# Recognizing an Aromatic Strand Patch: A Helical Minibinder on Ribosomal Protein bS16

The most distinctive residue of this site is a tyrosine, held on a strand and open to a partner. It belongs to bS16, a bacterial protein of the small ribosomal subunit, and a second strand tyrosine and a leucine lie in the same site. Around this greasy, aromatic patch are polar loops, an arginine-bearing strand and a helix with both acidic and basic side chains. The binder is a 63-residue minibinder that meets the site with two of its helices.

Target, bS16: MVKIRLARKGRTHYAQYRIVVSDSRRIPNSAALVQLGSYDPNANTCTINEEEALKWLLQGAIPSDSVKTLLSKQGIYKKFLDAKLAAKKANKEAK

Starting binder: SDEYLRGLSPSELAFVRSVTITAIENALRENGGRLSPARRRRVTRRAVRNHLEEVREMRAEQQ

Computed backbone of the complex, before any changes:
């Protein structure tokens, strides 16, 4: 199962986070397939590669609650839901 | 609620606070800029709980 999650980087007192796609394996950060972006809660800044994030979401990647929150802020999660609905409608009409 | 927040490092507190505020902002945006006190409380509690669990998971990954 493919997940989108936050991976801690940096020191304990001033940590930043990577937004990564990973397999549902037991090896966390070293098993990251792709880095989609970063999140700095101290500066309240977040960057996400929208095109890659949408690609993985549409392929069934499951975002963690924190990632979903960040994707929603960027408007990416809404785009994913709209695209998913459109794909479902197209498939139903093709039957 | 105070007890589990007391065990967090400064960076972990910043994380939980930042994503919780963002979750509230998302909920406001999705509901036309309005949240009842009960709904705001529910969104806040869910966000804190879920993000604390992610903190625990990230701690385990670093050990």
């Amino acid at each position: 199962m493919v997940k989108i999650r936050l991976a801690r980087k940096g020191r304990t007192h001033y940590a930043q986070y990577r937004i990564v796609v990973s397999d549902s394996r037991r090896i966390p950060n070293s098993a990251a397939l792709v880095q989609l972006g970063s999140y700095d809660p101290n500066a309240n800044t977040c960057t996400i590669n929208e095109e890659e994030a949408l690609k993985w979401l549409l392929q069934g990647a499951i975002p963690s609650d924190s990632v979903k929150t960040l994707l929603s802020k960027q408007g990416i999660y809404k785009k994913f839901l709209d695209a998913k609905l459109a794909a479902k409608k197209a498939n139903k009409e093709a039957k | 609620s105070d007890e589990y927040l007391r065990g967090l490092s400064p960076s972990e507190l910043a994380f939980v606070r930042s994503v919780t505020i963002t979750a509230i902002e998302n909920a406001l945006r999705e509901n036309g800029g309005r949240l009842s006190p009960a709904r705001r409380r529910r969104v806040t509690r869910r966000a804190v709980r879920n993000h604390l669990e992610e903190v625990r998971e990230m701690r385990a990954e670093q050990q």

The tyrosine is the target's Tyr39; its neighbors in the patch are Tyr17 and Leu6. In the starting model, the binder's helix 2 laid Phe15 over all three and against the target's Pro41. Further along that helix, Val19 touched Tyr39, while Asn26 hydrogen-bonded to the backbone of Thr69 on the target's helix. The binder's helix 3 brought Glu54 to the target's Ser64, Asp65 and Ser66, set Met58 against Leu6 and Tyr17, and paired Glu61 with the target's Arg5.

Nothing here was measured in a laboratory: the structures are computed models, and each effect was judged by how a structure prediction model scored the interface. Each trial below was compared with the working design, meaning the best one found up to that point.

## 1. Aspartate in place of Ser11, isoleucine in place of Thr22

Both positions lie on the binder's helix 2. Ser11 hydrogen-bonded to the target's Arg8 and to the backbone of Thr12, and rested on Ala15. Thr22 sat against Thr69 and Lys73 of the target's helix.

With both replacements, the design is predicted to bind more tightly, and it became the working design. Asp11 formed a salt bridge with Arg8 and touched His13 and Ala15. Ile22 kept Thr69 and Lys73 and added Tyr39. Elsewhere, Glu54 lost its hydrogen bond to the backbone of Asp65. A negative charge facing Arg8 and a larger nonpolar side chain beside Tyr39 both plausibly helped, but the trial does not separate them.

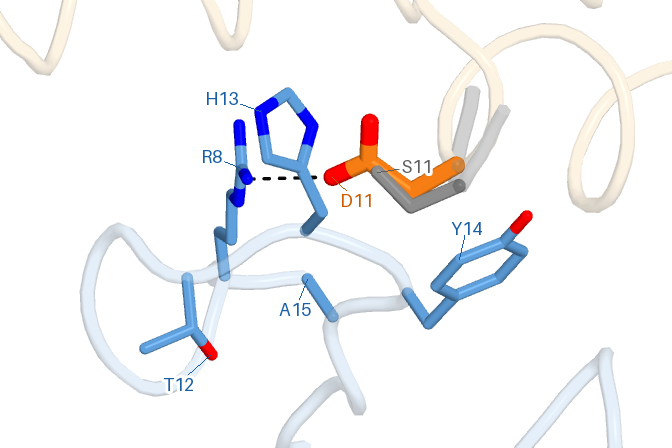
Aspartate in place of the binder's Ser11, with the old side chain in gray, the new one in orange, and the target's Arg8, Thr12, His13, Tyr14 and Ala15 in blue. The close-ups each come from a single predicted structure, whose polar contacts are dashed; only those that persist from model to model count as bonds in the text.

## 2. Tyrosine in place of Glu54

Glu54 is on the binder's helix 3. It hydrogen-bonded to the side chains of the target's Ser64 and Ser66 and to the backbone of Ser66, and it also lay against Ser66.

The variant is a far poorer predicted binder, so the working design kept its glutamate. The model did not settle on a reliable placement for the complex, so no new contacts can be read. A likely reason is that tyrosine, bulky and uncharged, is a poor substitute for a compact acid among polar serines.

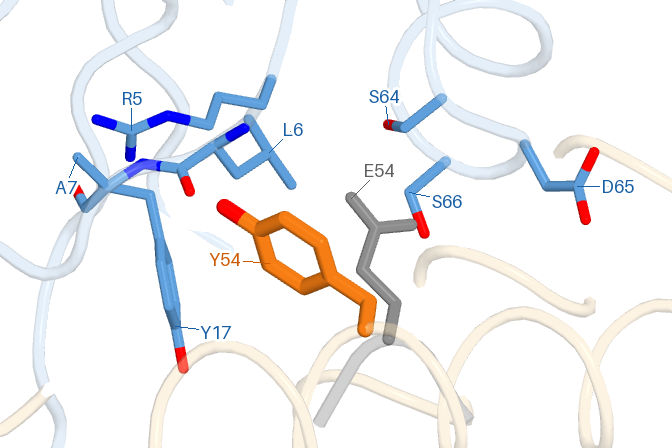
Tyrosine in place of the binder's Glu54, laid onto the earlier design's pose, near the target's Arg5, Leu6, Ala7, Tyr17, Ser64, Asp65 and Ser66.

## 3. Alanine in place of Tyr4, alanine in place of Ser18

Tyr4, on the binder's helix 1, had no lasting contact with the target. Ser18, on helix 2, hydrogen-bonded to the target's Tyr39 and rested on Pro41.

Predicted affinity is higher with the pair, and both alanines were carried forward. Ala18 still touched Pro41 but could no longer hydrogen-bond to Tyr39, and Ala4 remained clear of the target. The contacts do not explain the gain, since the only listed change is a loss. Nor can the benefit be assigned to one alanine or the other.

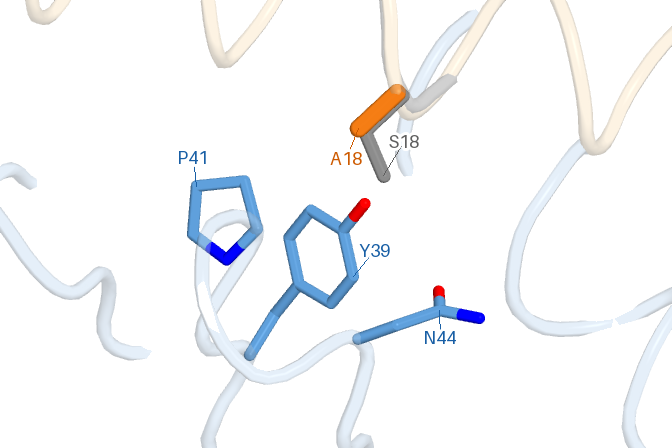
Alanine in place of the binder's Ser18, near the target's Tyr39, Pro41 and Asn44.

## 4. Threonine in place of Ile22, tyrosine in place of Asn50

The first replacement restored the starting residue at position 22, where Ile22 was touching the target's Tyr39, Thr69 and Lys73. The second was on the binder's helix 3, where Asn50 lay against the target's Asp65.

Together they are predicted to bind more weakly, and the working design stayed as it was. Thr22 held on to Thr69 and Lys73 but lost Tyr39. Tyr50 still touched Asp65, and Glu61 no longer lay against Arg5, farther along the interface. The smaller, more polar threonine probably gave up useful nonpolar contact with Tyr39, though the tyrosine at position 50 may share the blame.

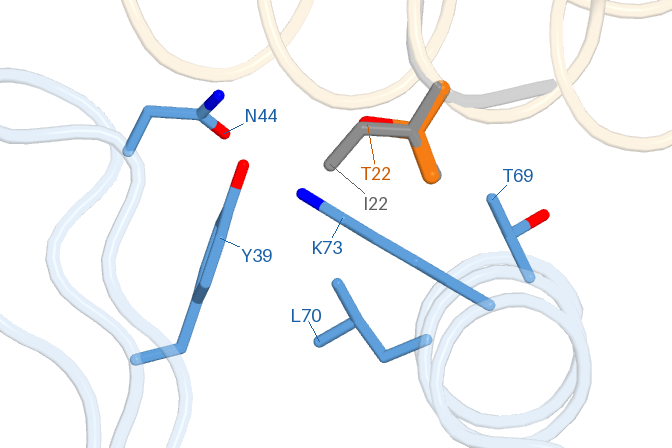
Threonine in place of the binder's Ile22, near the target's Tyr39, Asn44, Thr69, Leu70 and Lys73.

## 5. Phenylalanine in place of Ala18, histidine in place of Asn26

Both residues are on the binder's helix 2. Ala18 rested on the target's Pro41. Asn26 hydrogen-bonded to the backbone of Thr69 and lay against Ser72.

Predicted affinity is far lower for this pair, and neither replacement was kept. The modelled complex was too uncertain for its contacts to be trusted. One possible cause is the bulk of phenylalanine where a small alanine had fitted, but the loss of Asn26 could matter just as much.

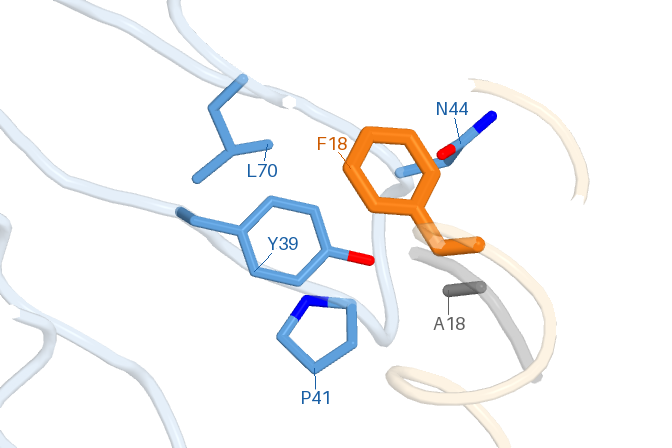
Phenylalanine in place of the binder's Ala18, near the target's Tyr39, Pro41, Asn44 and Leu70.

## 6. Arginine in place of Ala14

Ala14, on the binder's helix 2, made only marginal contact with Pro41 and Asn42 in a loop of the target.

Arginine here makes a better predicted binder, and it joined the working design. Arg14 hydrogen-bonded to the backbone of His13 and to Asn42, and it also lay against Asn42. Ala18 lost its contact with Pro41. As this was the only replacement, the predicted gain belongs to it. The likely reason is that a long, polar side chain could reach loop groups that alanine could not.

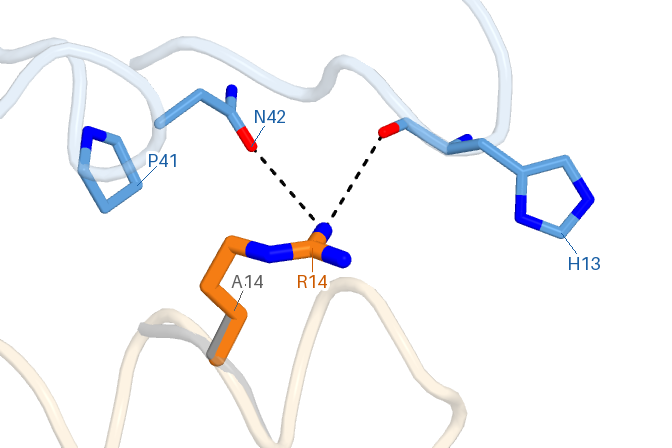
Arginine in place of the binder's Ala14, near the target's His13, Pro41 and Asn42.

## 7. Methionine in place of Ala23

Ala23, on the binder's helix 2, just grazed the target's Thr69.

The methionine variant is predicted to bind more weakly, and alanine was retained. Met23 still only grazed Thr69. Around it, Val19 picked up Ser66 and Thr69, while His51 on helix 3 lost its hydrogen bond to Ser66. The larger side chain earned no firm contact of its own, and its bulk may have disturbed its surroundings.

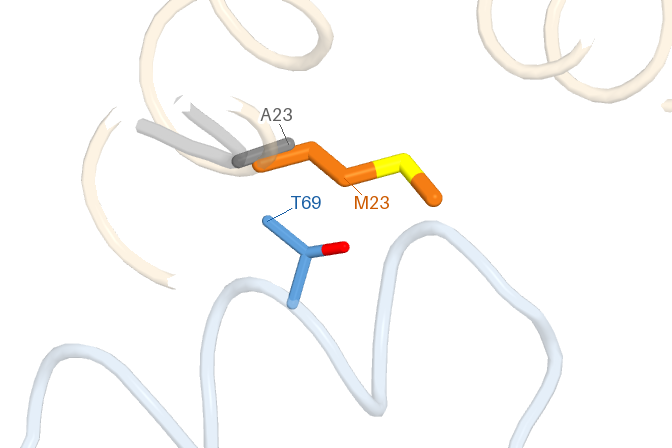
Methionine in place of the binder's Ala23, near the target's Thr69.

## 8. Valine in place of Phe15

Phe15, on the binder's helix 2, covered the target's Leu6, Tyr17 and Tyr39.

With valine the design is a poorer predicted binder, and phenylalanine stayed. Val15 touched Tyr17, Tyr39 and Pro41 but not Leu6. Ala18 regained Pro41, Val19 gained Ser66 and Thr69, and His51 no longer lay against Ser66. Valine is nonpolar too, so the likely shortfall is size: it offers less surface to the aromatic patch.

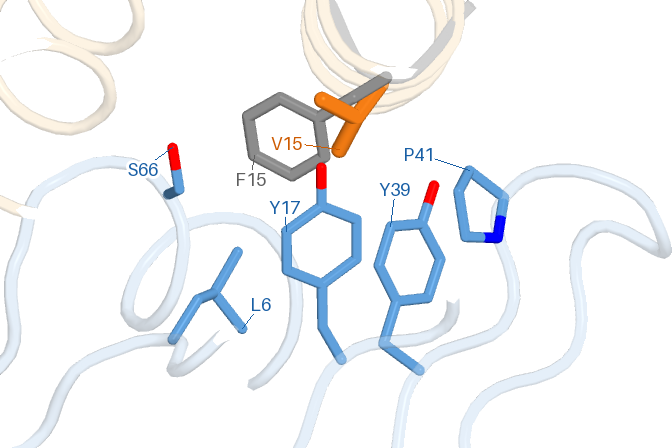
Valine in place of the binder's Phe15, near the target's Leu6, Tyr17, Tyr39, Pro41 and Ser66.

## 9. Isoleucine in place of Asp11, tyrosine in place of Phe15

By now Asp11 held a salt bridge with the target's Arg8, hydrogen-bonded to the backbone of His13 and Tyr14, and touched His13 and Ala15. Phe15 again covered Leu6, Tyr17 and Tyr39.

The pair is predicted to bind far more weakly, and the working design was unchanged. Ile11 touched Thr12, His13 and Ala15 but had neither the salt bridge nor the hydrogen bonds. Tyr15 kept all three of phenylalanine's contacts and added a hydrogen bond to Ser66, and Ala18 touched Pro41. Losing the charge that faced Arg8 is the more visible cost, though tyrosine's own effect remains unknown.

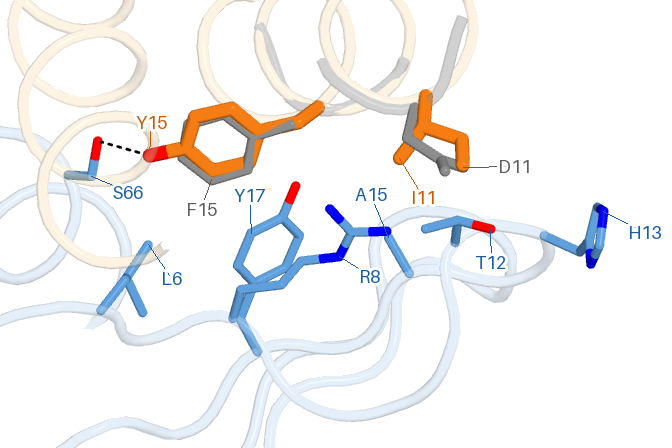
Isoleucine in place of the binder's Asp11 and tyrosine in place of its Phe15, near the target's Leu6, Arg8, Thr12, His13, Ala15, Tyr17 and Ser66.

## 10. Histidine in place of Phe15, glutamine in place of Asn50

Phe15 still lay across Leu6, Tyr17 and Tyr39, and Asn50, on the binder's helix 3, rested on the target's Asp65.

Predicted affinity is far lower with these two replacements, and the working design held. His15 touched only Tyr17 of the patch, with a hydrogen bond to Ser66. Gln50 still met Asp65, and His51 came to rest there as well. Histidine is aromatic but more polar than phenylalanine, which probably suits this greasy surface less well; glutamine's share is unresolved.

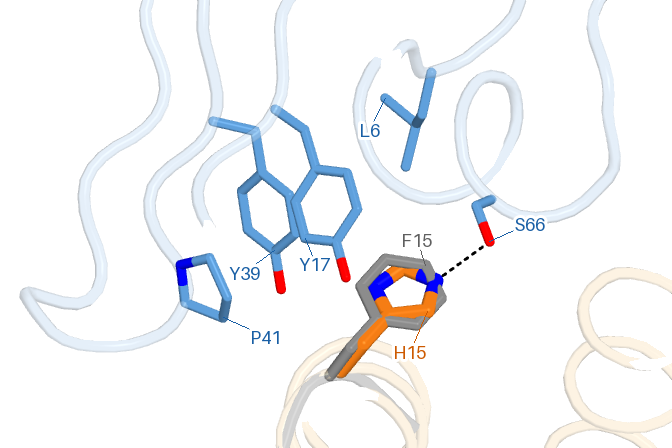
Histidine in place of the binder's Phe15, near the target's Leu6, Tyr17, Tyr39, Pro41 and Ser66.

## 11. Glutamate in place of Phe15

The residue replaced was once more Phe15, with its contacts to the target's Leu6, Tyr17 and Tyr39. No other position changed.

Glutamate makes a far poorer predicted binder, and it was not kept. The complex could not be modelled reliably enough to list its contacts. The likely reason is plain: a negative charge is badly matched to a nonpolar, aromatic patch.

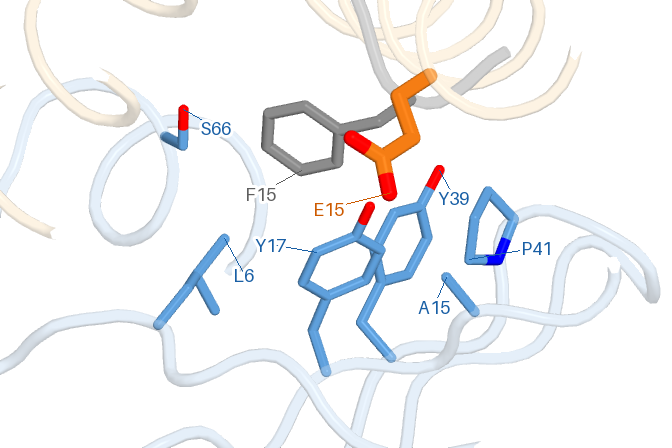
Glutamate in place of the binder's Phe15, laid onto the earlier design's pose, near the target's Leu6, Ala15, Tyr17, Tyr39, Pro41 and Ser66.

## 12. Asparagine in place of His51, aspartate in place of Glu57

Both positions are on the binder's helix 3. His51 hydrogen-bonded to the target's Ser66 and lay against it. Glu57 had no lasting contact with the target.

The double replacement is predicted to bind more tightly, and both residues entered the working design. Asn51 kept the hydrogen bond to Ser66, and Asp57 stayed out of contact. Glu54 exchanged its hydrogen bonds to Ser66 for one to the backbone of Leu6, which it now also touched, and Val19 gained Thr69. Asparagine, smaller than histidine, may have let helix 3 settle differently, but the contacts do not prove it, and aspartate's part is unknown.

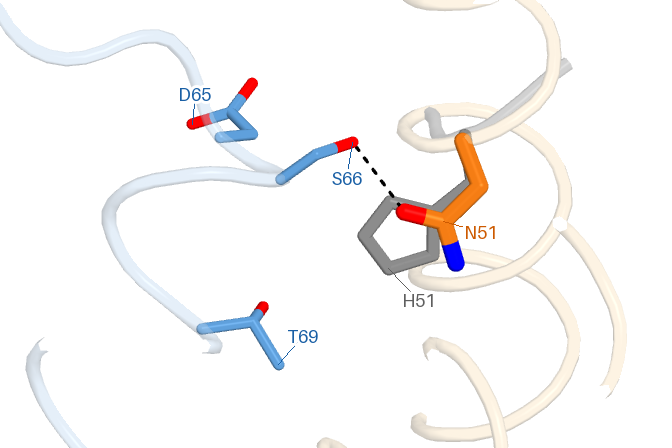
Asparagine in place of the binder's His51, near the target's Asp65, Ser66 and Thr69.

## 13. Lysine in place of Ile22, aspartate in place of Glu25

Ile22, on the binder's helix 2, touched the target's Tyr39, Thr69 and Lys73. Glu25, on the same helix, came only marginally near Lys73.

This pair is a poorer predicted binder, and the working design kept both original residues. Lys22 touched Tyr39 and Leu70 and hydrogen-bonded to Asn44, but left Thr69 and Lys73. Asp25 was as marginal as Glu25. On helix 3, Asn51 lost its hydrogen bond to Ser66, while Asn50 gained one to Asp65 and Glu54 traded the backbone of Leu6 for that of Asp65. A positive charge introduced near the target's Lys73 is a plausible cause.

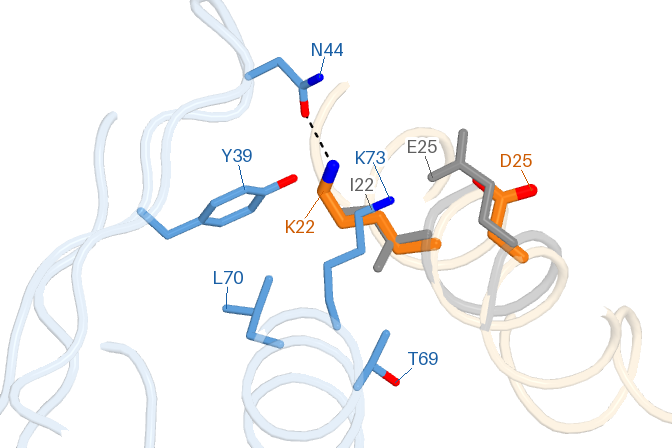
Lysine in place of the binder's Ile22 and aspartate in place of its Glu25, near the target's Tyr39, Asn44, Thr69, Leu70 and Lys73.

## 14. Tyrosine in place of Glu54, in the updated design

This replacement had been tried before, but the surroundings had changed. Glu54 now hydrogen-bonded to the backbone of the target's Leu6 and to Ser64, and touched Leu6 and Ser66.

Again the variant is predicted to bind far more weakly, and glutamate remained. This time the contacts could be read. Tyr54 kept the hydrogen bond to the backbone of Leu6 and its contact with that residue, but lost both serines. Met58 also lost Leu6, though Asn50 gained a hydrogen bond to Asp65. Tyrosine seems unable to serve the polar serines as the smaller, charged glutamate does.

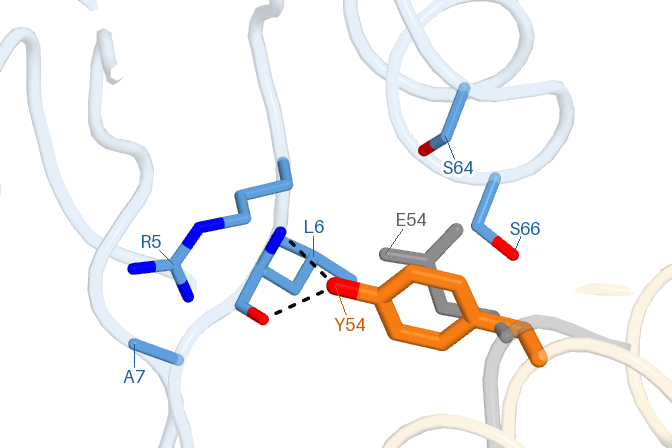
Tyrosine in place of the binder's Glu54 in the updated design, near the target's Arg5, Leu6, Ala7, Ser64 and Ser66.

## 15. Leucine in place of Phe15, tryptophan in place of Glu54

Phe15 covered Leu6, Tyr17 and Tyr39 of the target, and Glu54 held the backbone of Leu6 along with Ser64 and Ser66.

Predicted affinity is far lower, and neither replacement was carried forward. Leu15 kept all three of phenylalanine's contacts. Trp54 hydrogen-bonded to the backbone of Leu6 and touched Leu6 and Tyr17, but lost the two serines. Val19 let go of Tyr39, and Met58 of Leu6. The loss of glutamate's polar contacts is a likely contributor, though leucine's effect was not isolated.

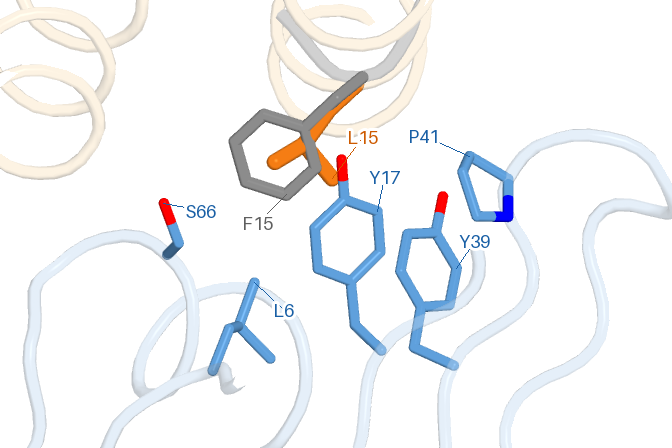
Leucine in place of the binder's Phe15, near the target's Leu6, Tyr17, Tyr39, Pro41 and Ser66.

## 16. Methionine in place of Phe15, leucine in place of Asn50

Phe15 had the same three contacts as before, and Asn50 rested on the target's Asp65.

The pair is predicted to bind more weakly, so the working design stood. Met15 touched only Tyr17, giving up Leu6 and Tyr39. Leu50 still lay against Asp65, with which the binder's Arg46 now formed a salt bridge. Glu54 moved from Leu6 to the backbone of Ser66. Methionine is nonpolar but not aromatic, and its poorer coverage of the patch probably counted against it; leucine may have added to the loss.

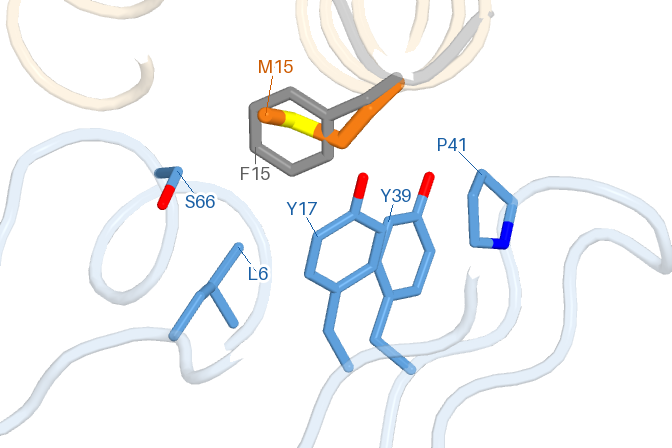
Methionine in place of the binder's Phe15, near the target's Leu6, Tyr17, Tyr39, Pro41 and Ser66.

## 17. Aspartate in place of Glu61

Glu61, on the binder's helix 3, formed a salt bridge with the target's Arg5 and also lay against it.

Predicted affinity is essentially unchanged, and the working design kept glutamate. Asp61 retained the salt bridge but lost the broader contact with Arg5. The preserved negative charge probably explains why so little changed.

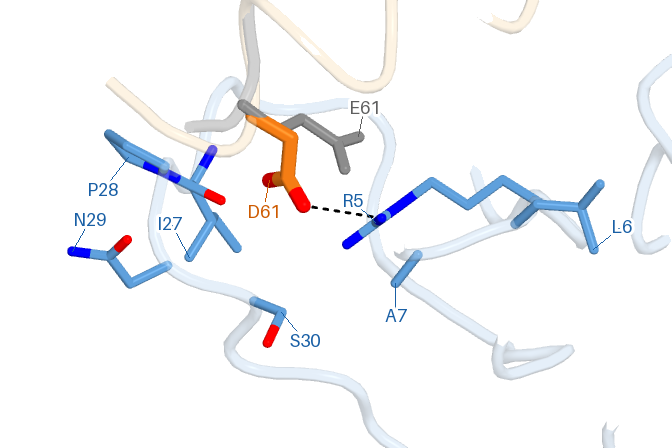
Aspartate in place of the binder's Glu61, near the target's Arg5, Leu6, Ala7, Ile27, Pro28, Asn29 and Ser30.

## The best design

The best design overall is the one reached in trial 12. It carries Ala4, Asp11, Arg14, Ala18, Ile22, Asn51 and Asp57, and it is a far better predicted binder than the starting design, with a confidently modelled interface.

Final binder: SDEALRGLSPDELRFVRAVTIIAIENALRENGGRLSPARRRRVTRRAVRNNLEEVRDMRAEQQ

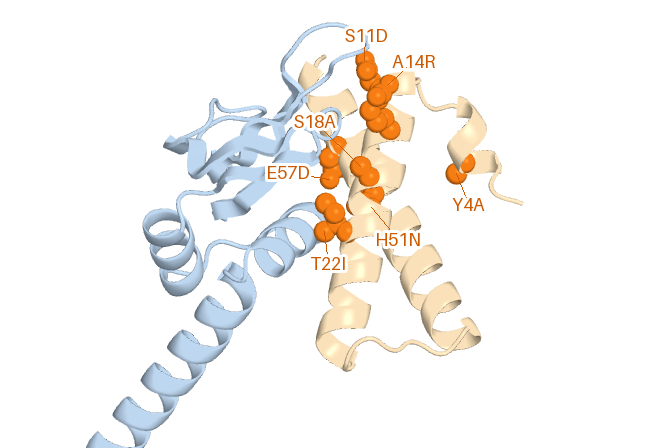
The whole final complex, with the target in pale blue, the binder in pale orange, and the side chains that differ from the start shown as orange spheres.

## What this target wants from a binder

The predictions favor a large, nonpolar aromatic side chain at binder position 15, over the target's Leu6, Tyr17 and Tyr39. Phenylalanine outdid valine and glutamate in single replacements. Tyrosine, histidine, leucine and methionine also fell short, but always with a second change. A charge here is best avoided.

At position 54, glutamate is strongly favored beside Ser64 and Ser66. Tyrosine failed twice on its own, and tryptophan failed in company. At position 61, an acid facing Arg5 appears to be enough, since aspartate served about as well as glutamate.

Position 11 appears to want an acid facing Arg8, and position 22 a nonpolar side chain such as isoleucine near Tyr39 and Thr69. Both lessons rest on paired replacements. The evidence for arginine at position 14 is cleaner: it reached the His13 and Asn42 loops and improved the prediction alone.

Bulk should be added sparingly. Methionine at position 23 hurt on its own, and phenylalanine at position 18 was part of a failed pair. Asparagine at position 51 came with a gain, and replacing asparagine at positions 26 or 50 came only with losses, but none of these was tested alone. Val19 and Met58 touch the aromatic patch and were never varied, so keeping them is the cautious choice rather than a demonstrated need.